Mutating a minibinder against ribosomal protein bS6

A tryptophan, the only one in the sequence, lies on the β-sheet of the small ribosomal subunit protein bS6 from a Deltaproteobacteria bacterium. That sheet, with nearby loops and helical residues, is the target site for a 90-residue minibinder. All structures here are models, and every verdict on binding is a prediction drawn from a computed interface score.

Target sequence: MRDYESMVLISPDLNPEEAKGVIEDLKRMITSAGGEVVRVEEWGLRDLAYPIKKKTKAYYFLLYFRAKAGFTAEYERNLELREDVLRYLTLRLEDGIPPAKGEEKACSTSTG

Starting binder: GLSRRVIRRFAREAARFLRRNGMEDVRIEDDSLVVFRTRRNRYVIDFERASFTRYDGRTGRPSRMEPESFEEGSHPVFLAMILNSARRLR

Folding the sequences together gives this model.
């Protein structure tokens, strides 16, 4: 098993729920191959440094996962085929997945 | 491999990006390496190898991150991941 950090930029033409659905598909691909999704960080809709496919914004998702060597080639091949994925990059982490920063802040409890 | 001209452009763009985002002592070496610091650590981005290495400020121990593949379109995503990594370690 090797540790990875993968950033995935999703088309702004999707709504937030649709964008999350793409990420859920990727999580299933990872787990179906015997890997483990350690964490997903959602950065939200952000500007691109330059246009990609005429888009100037994208949803940024950062995935931390473990997988067998060789899996990432299939993973990135699948990302390349998706029209809703504008760009991606997967880094192999030599020193493991960094610990979570903890929750950024406590969410308000619902009054419901 | 990326062409030498593209590597030089990437280094200049990376340095500008890092300075805008508060990294210290940002330098370009050999037209292909971008070196910078945070309070605790020193970093080297190597655009010829497409790697990013953190050197622990106290011990000097390296920790490397490498893309599985790196193409010209990878550059802006790589910079975002570098900035995130540098900020995560304060």
């Amino acid at each position: 098993m090797r540790d990875y950090e993968s950033m995935v930029l999703i088309s702004p033409d999707l709504n937030p729920e649709e964008a999350k659905g793409v990420i859920e598909d990727l999580k299933r691909m990872i787990t179906s191959a015997g890997g483990e999704v350690v964490r997903v960080e959602e950065w939200g809709l952000r500007d691109l440094a330059y246009p990609i496919k005429k888009k100037t914004k994208a949803y940024y998702f950062l995935l931390y996962f473990r997988a067998k060597a060789g899996f990432t080639a299939e993973y990135e091949r699948n990302l390349e085929l998706r029209e809703d994925v504008l760009r991606y990059l997967t880094l192999r982490l030599e020193d493991g997945i960094p610990p979570a920063k903890g929750e950024e802040k406590a969410c308000s409890t619902s009054t419901g | 491999g990326l062409s030498r001209r593209v590597i030089r452009r990437f280094a200049r763009e990376a340095a500008r990006f890092l300075r805008r985002n508060g990294m210290e002592d940002v330098r370009i070496e050999d037209d292909s390496l971008v070196v910078f610091r945070t309070r605790r650590n020193r970093y080297v981005i190597d655009f010829e190898r497409a790697s990013f290495t953190r050197y622990d400020g106290r011990t000097g121990r390296p920790s490397r991150m490498e893309p599985e593949s790196f193409e010209e379109g990878s550059h802006p995503v790589f910079l975002a991941m570098i900035l995130n990594s540098a900020r995560r370690l304060r």

The binder's fifth strand pairs with the target backbone at Arg92 and Glu94, and the following loop continues the pairing at Thr90. Its second helix lies across the sheet, covering target Met7, Leu89 and Leu91 and reaching Trp43. Each mutant is made from, and compared with, the best design so far, called the template. Mutations are always in the binder.

1. S63H and G73I replace Ser63, a strand residue hydrogen-bonded to target Asp95, and Gly73, whose backbone bonds to target Arg87 from the start of the helix. The mutant is a far poorer predicted binder. No reliable complex emerges. Both side chains grow, so crowding is plausible at either position.

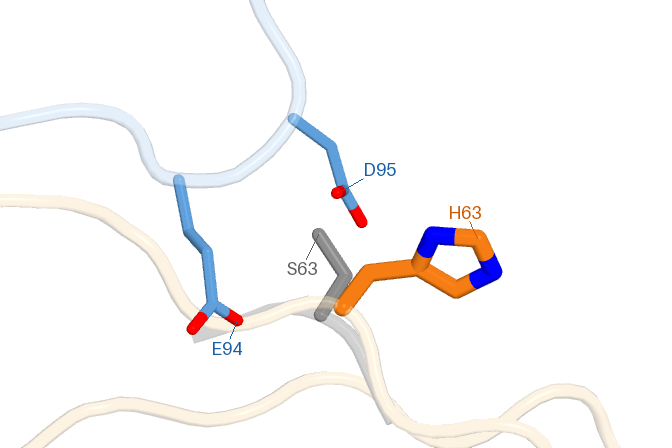
S63H overlaid on the template's pose near target Glu94 and Asp95, with the old side chain gray, the new one orange and target residues blue. These views use one predicted model apiece and draw its polar contacts as dashes; the text goes by what most predictions agree on, which may be fewer bonds.

2. M65I and E66Q alter the strand, where Met65 rests on target Leu91 and Leu93 and Glu66 pairs with the backbone of target Arg92. Predicted binding is much weaker. Ile65 keeps only Leu91, Gln66 merely grazes the target, and binder Arg64 loses its backbone pairing with target Glu94. The strand appears to peel away, which probably explains the loss.

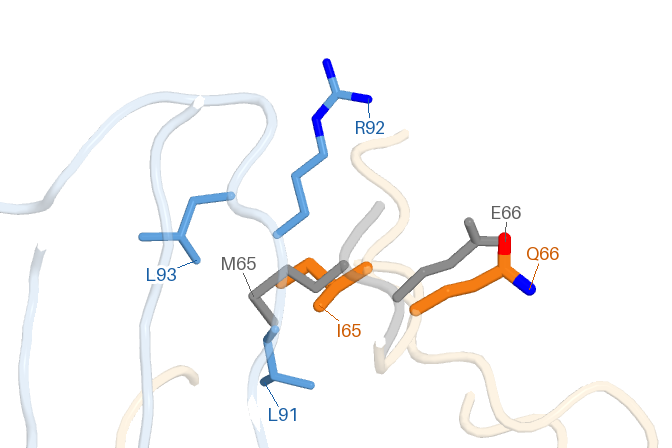
M65I and E66Q beside target Leu91, Arg92 and Leu93.

3. E66R reverses the charge at that pairing position. R88M removes a helix arginine that forms a salt bridge with target Glu41, hydrogen-bonds to Tyr64 and lies against Pro98 and Lys101. By the score, this mutant is far inferior, and its placement is uncertain. Methionine cannot supply the salt bridge, one possible cause.

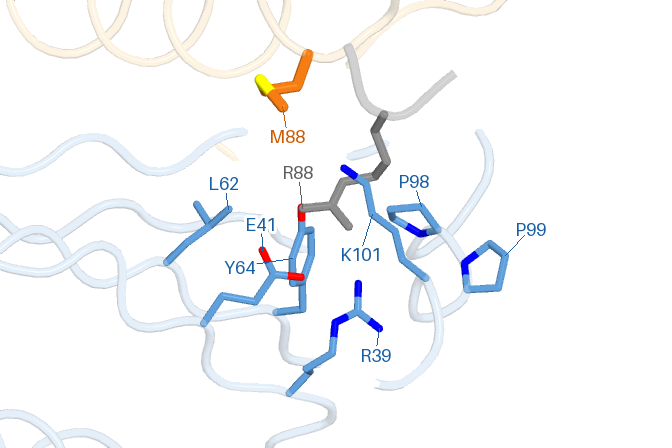
R88M overlaid on the template's pose, with target Arg39, Glu41, Tyr64 and Pro98 nearby.

4. R64H changes a strand residue that bonds to target Glu94 through its backbone, and P76E changes a helix residue resting on target Tyr50. The result is a better predicted binder and becomes the template. His64 keeps the backbone bonds and also packs against Glu94. Binder Glu76 lies against target Ala49 and hydrogen-bonds to its backbone, which proline's side chain cannot do. Either added contact could account for the gain.

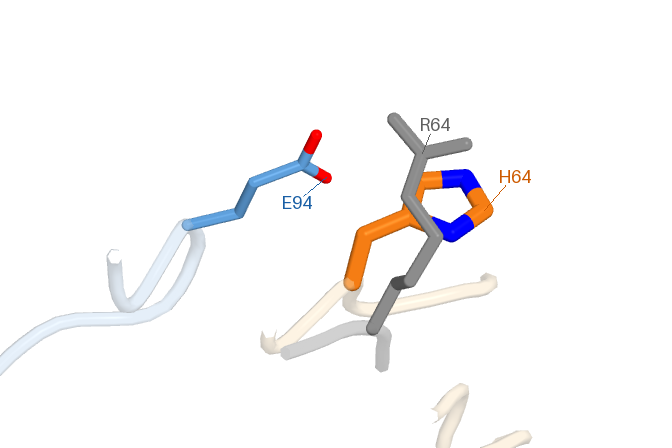
R64H next to target Glu94.

5. E66K puts lysine opposite target Arg92, where Glu66 pairs through its backbone, while S69Q lengthens a loop serine hydrogen-bonded to the target's Glu76. Predicted binding is far weaker, with no dependable model of the complex. Glutamine may be too long to reproduce serine's close bond, though the lysine could also contribute.

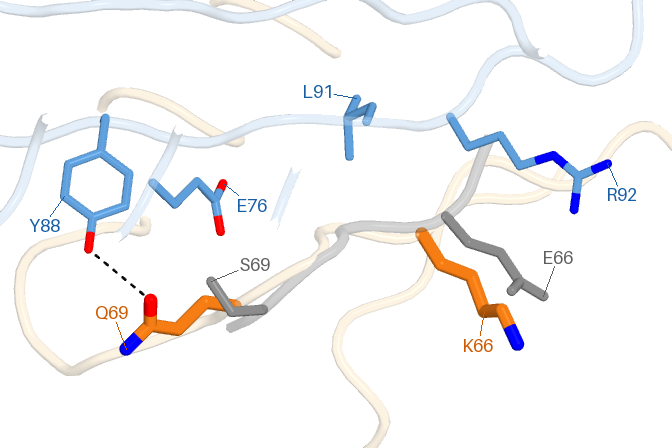
E66K and S69Q near target Glu76, Tyr88, Leu91 and Arg92.

6. M65W and M81F exchange methionines for aromatics. In this template Met65 touches target Leu93, and Met81 nestles from the helix among target Glu5, Ser6, Met7, Leu89 and Leu91. This is a much poorer predicted binder, lacking a well-defined position on the target. Rigid rings may not fit spaces to which flexible methionine adapts.

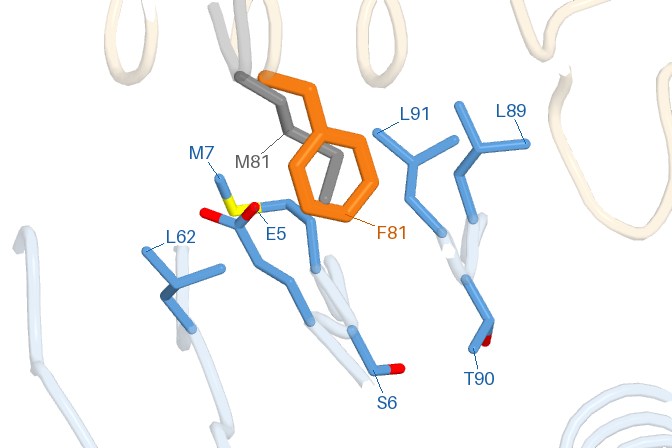
M81F among target Glu5, Met7, Leu62, Leu89 and Leu91.

7. E76M removes the binder carboxylate that bonds to target Ala49, and M81F again replaces the methionine over target Met7, Leu89 and Leu91. The mutant is greatly inferior by the score and cannot be placed reliably. Phe81 is common to this mutant and the previous one, making it a suspect, although it is never tested alone.

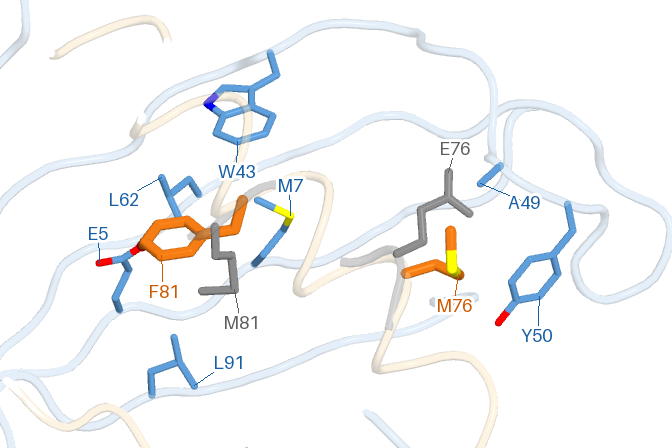
M81F and E76M with target Met7, Trp43, Ala49, Tyr50 and Leu91.

8. E66R, at the strand position paired with target Arg92, now accompanies E76D, which shortens the side chain bonded to target Ala49. Predicted binding is about the same, and the template stays. Arg66 preserves the pairing and adds a salt bridge to target Glu94, while Asp76 trades Ala49 for packing on target Tyr50. Gain and loss may cancel. Since Arg66 is tolerated here, R88M looks the likelier problem in mutant 3.

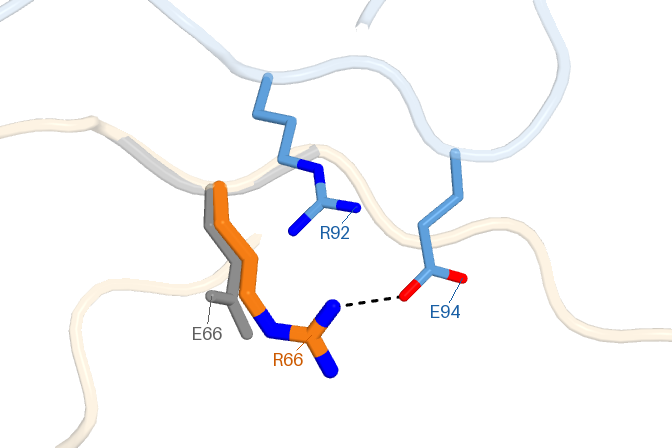
E66R beside target Arg92 and Glu94.

9. P67L replaces a strand proline lying on target Leu91, and R88P replaces the arginine bridged to target Glu41. The mutant is a far poorer predicted binder, and the modeled complex is unreliable. Proline removes the charge and tends to disrupt a helix, though the larger Leu67 may share responsibility.

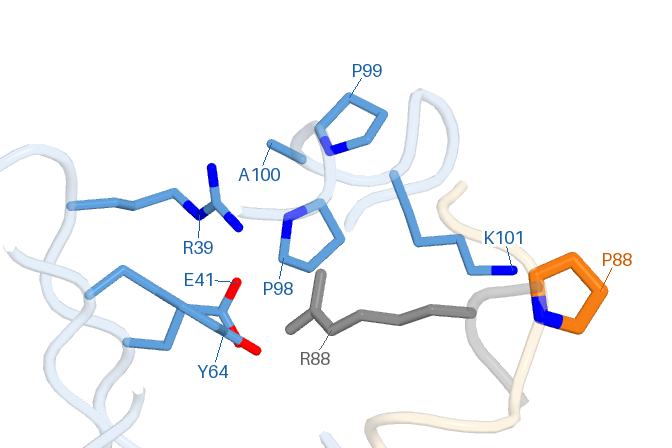
R88P overlaid on the template's pose near target Arg39, Glu41, Pro98 and Lys101.

10. M65I and M81Q change the methionine on target Leu93 and the one over target Met7, Leu89 and Leu91. Predicted binding is much weaker. Ile65 touches both Leu91 and Leu93, while Gln81 hydrogen-bonds to target Glu5 but loses Ser6 and Leu89. Burying a polar amide on this greasy patch probably costs more than the new bond repays. Ile65 remains suspect too, having also appeared in mutant 2.

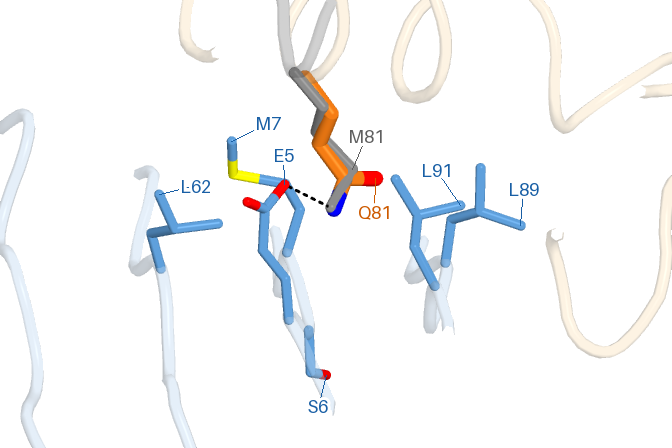
M81Q among target Glu5, Ser6, Met7, Leu89 and Leu91.

11. R61G removes a strand arginine that forms a salt bridge with target Asp95, and E76R reverses the binder's charge beside target Ala49. The score rates this mutant far inferior, and no convincing binding mode appears. Glycine may loosen the strand, and arginine cannot accept a hydrogen bond as glutamate does.

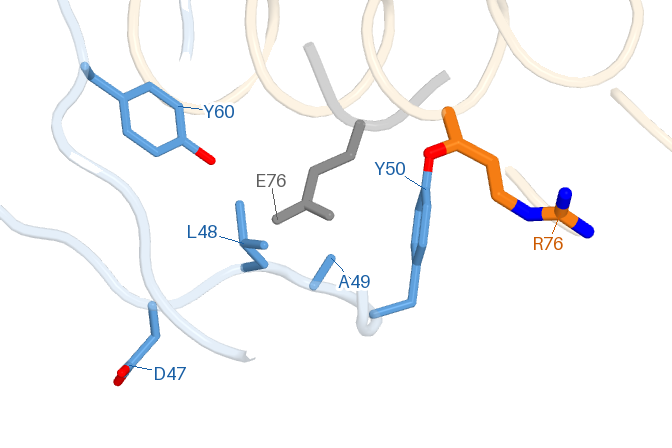
E76R near target Asp47, Leu48, Ala49, Tyr50 and Tyr60.

12. G73Y and V77H put rings on the helix. Gly73 bonds through its backbone to target Arg87, and Val77 sits against target Met7, Leu9, Arg87 and Leu89. Predicted binding is far weaker, with the binder's location unresolved. Together with mutant 1, this suggests little room at position 73. A polar histidine also seems ill suited to valine's largely hydrophobic surroundings.

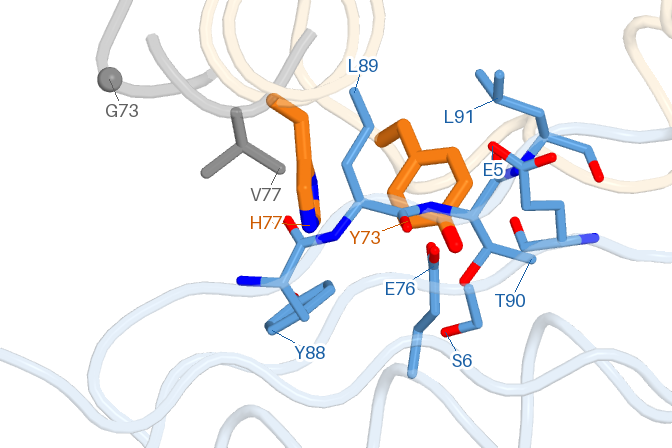
V77H and G73Y overlaid on the template's pose near target Glu76, Tyr88, Leu89 and Leu91.

13. P67A trims the proline on target Leu91, and A80I enlarges a helix alanine that only brushes target Trp43. This mutant is a better predicted binder and is the new template. Ile80 packs against target Met7, Trp43 and Tyr60, while Ala67 makes only faint contact. Filling a hydrophobic gap is the likely benefit, though neither mutation is isolated. Binder Arg61 loses its salt bridge to target Asp95, so that bridge seems dispensable.

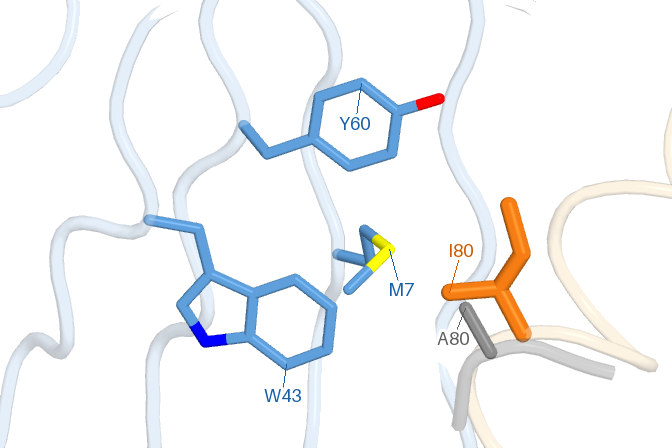
A80I with target Met7, Trp43 and Tyr60.

14. E24L changes a loop residue with no lasting target contact, and S74H changes a helix serine that skims target Leu89. Predicted binding is essentially unchanged, so the template is kept. Leu24 stays clear of the interface. His74 packs on Leu89 and bonds to the backbone of target Tyr88, but binder Ile80 loses target Tyr60, perhaps offsetting those additions.

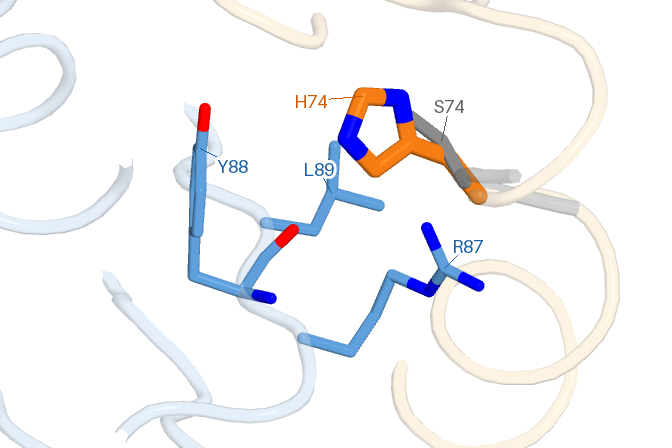
S74H beside target Arg87, Tyr88 and Leu89.

15. A67N replaces the alanine in light contact with target Leu89, Thr90 and Leu91. E68M replaces a loop glutamate that pairs with the backbone of target Thr90, hydrogen-bonds to Thr72 and packs on Tyr4. The mutant is far inferior by the score, with no trustworthy arrangement of the two chains. Losing the carboxylate may unfasten the loop, and asparagine may sit poorly near the leucines.

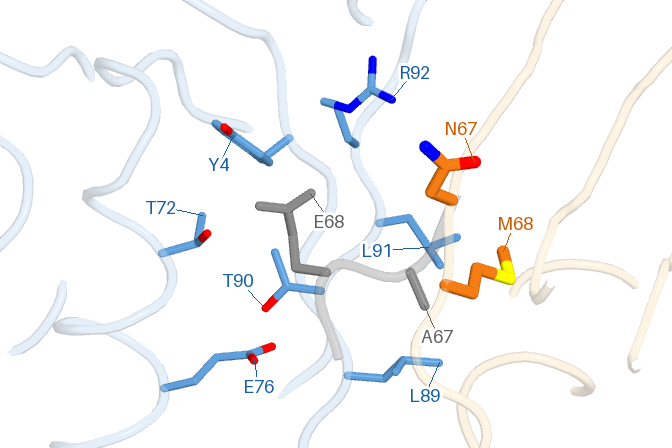
E68M and A67N overlaid on the template's pose near target Tyr4, Thr72, Thr90 and Leu91.

16. S74E places an acid where serine grazes target Leu89, and E76D shortens the binder glutamate that bonds to target Ala49 and packs on Ala49 and Tyr50. The result is a poorer predicted binder. Glu74 packs on Leu89, but Asp76 loses the Ala49 bond and scarcely reaches Tyr50. As in mutant 8, aspartate seems too short, and here there is no new salt bridge to compensate. A charge against leucine may also hurt.

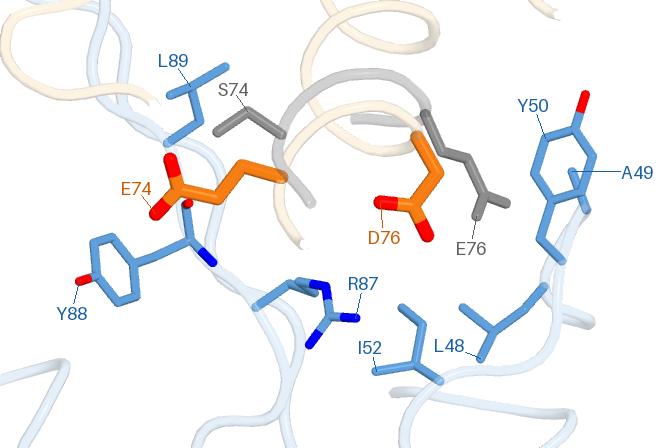
E76D and S74E with target Ala49, Tyr50, Arg87 and Leu89.

The best design is mutant 13, which carries R64H, P67A, P76E and A80I. It is a better predicted binder than the starting design, and its interface is modeled with confidence.

Final binder: GLSRRVIRRFAREAARFLRRNGMEDVRIEDDSLVVFRTRRNRYVIDFERASFTRYDGRTGRPSHMEAESFEEGSHEVFLIMILNSARRLR

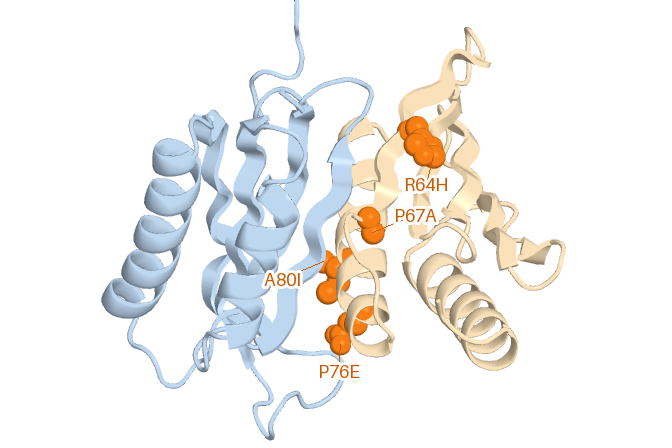
The final complex, with the target pale blue, the binder pale orange and side chains that differ from the start shown as orange spheres.

Against this target, the predictions favor intact backbone pairing from binder positions 64, 66 and 68 to target Glu94, Arg92 and Thr90, with histidine at 64 and methionine at 65. Across the sheet they favor well-fitted hydrophobic side chains: Val77, Phe78 and Met81 over target Met7, Leu89 and Leu91, and Ile80 reaching target Trp43 and Tyr60.

Around that core, the preferred polar residues are binder Glu68 for target Thr72, Ser69 for target Glu76, Arg88 for target Glu41, and a glutamate at 76 long enough to reach target Ala49. The models argue against bulk at binder position 73, aromatic or polar replacements for Met81, a polar ring at 77 and removal of Arg88. Because every mutation comes with a partner, each of these preferences is an inference.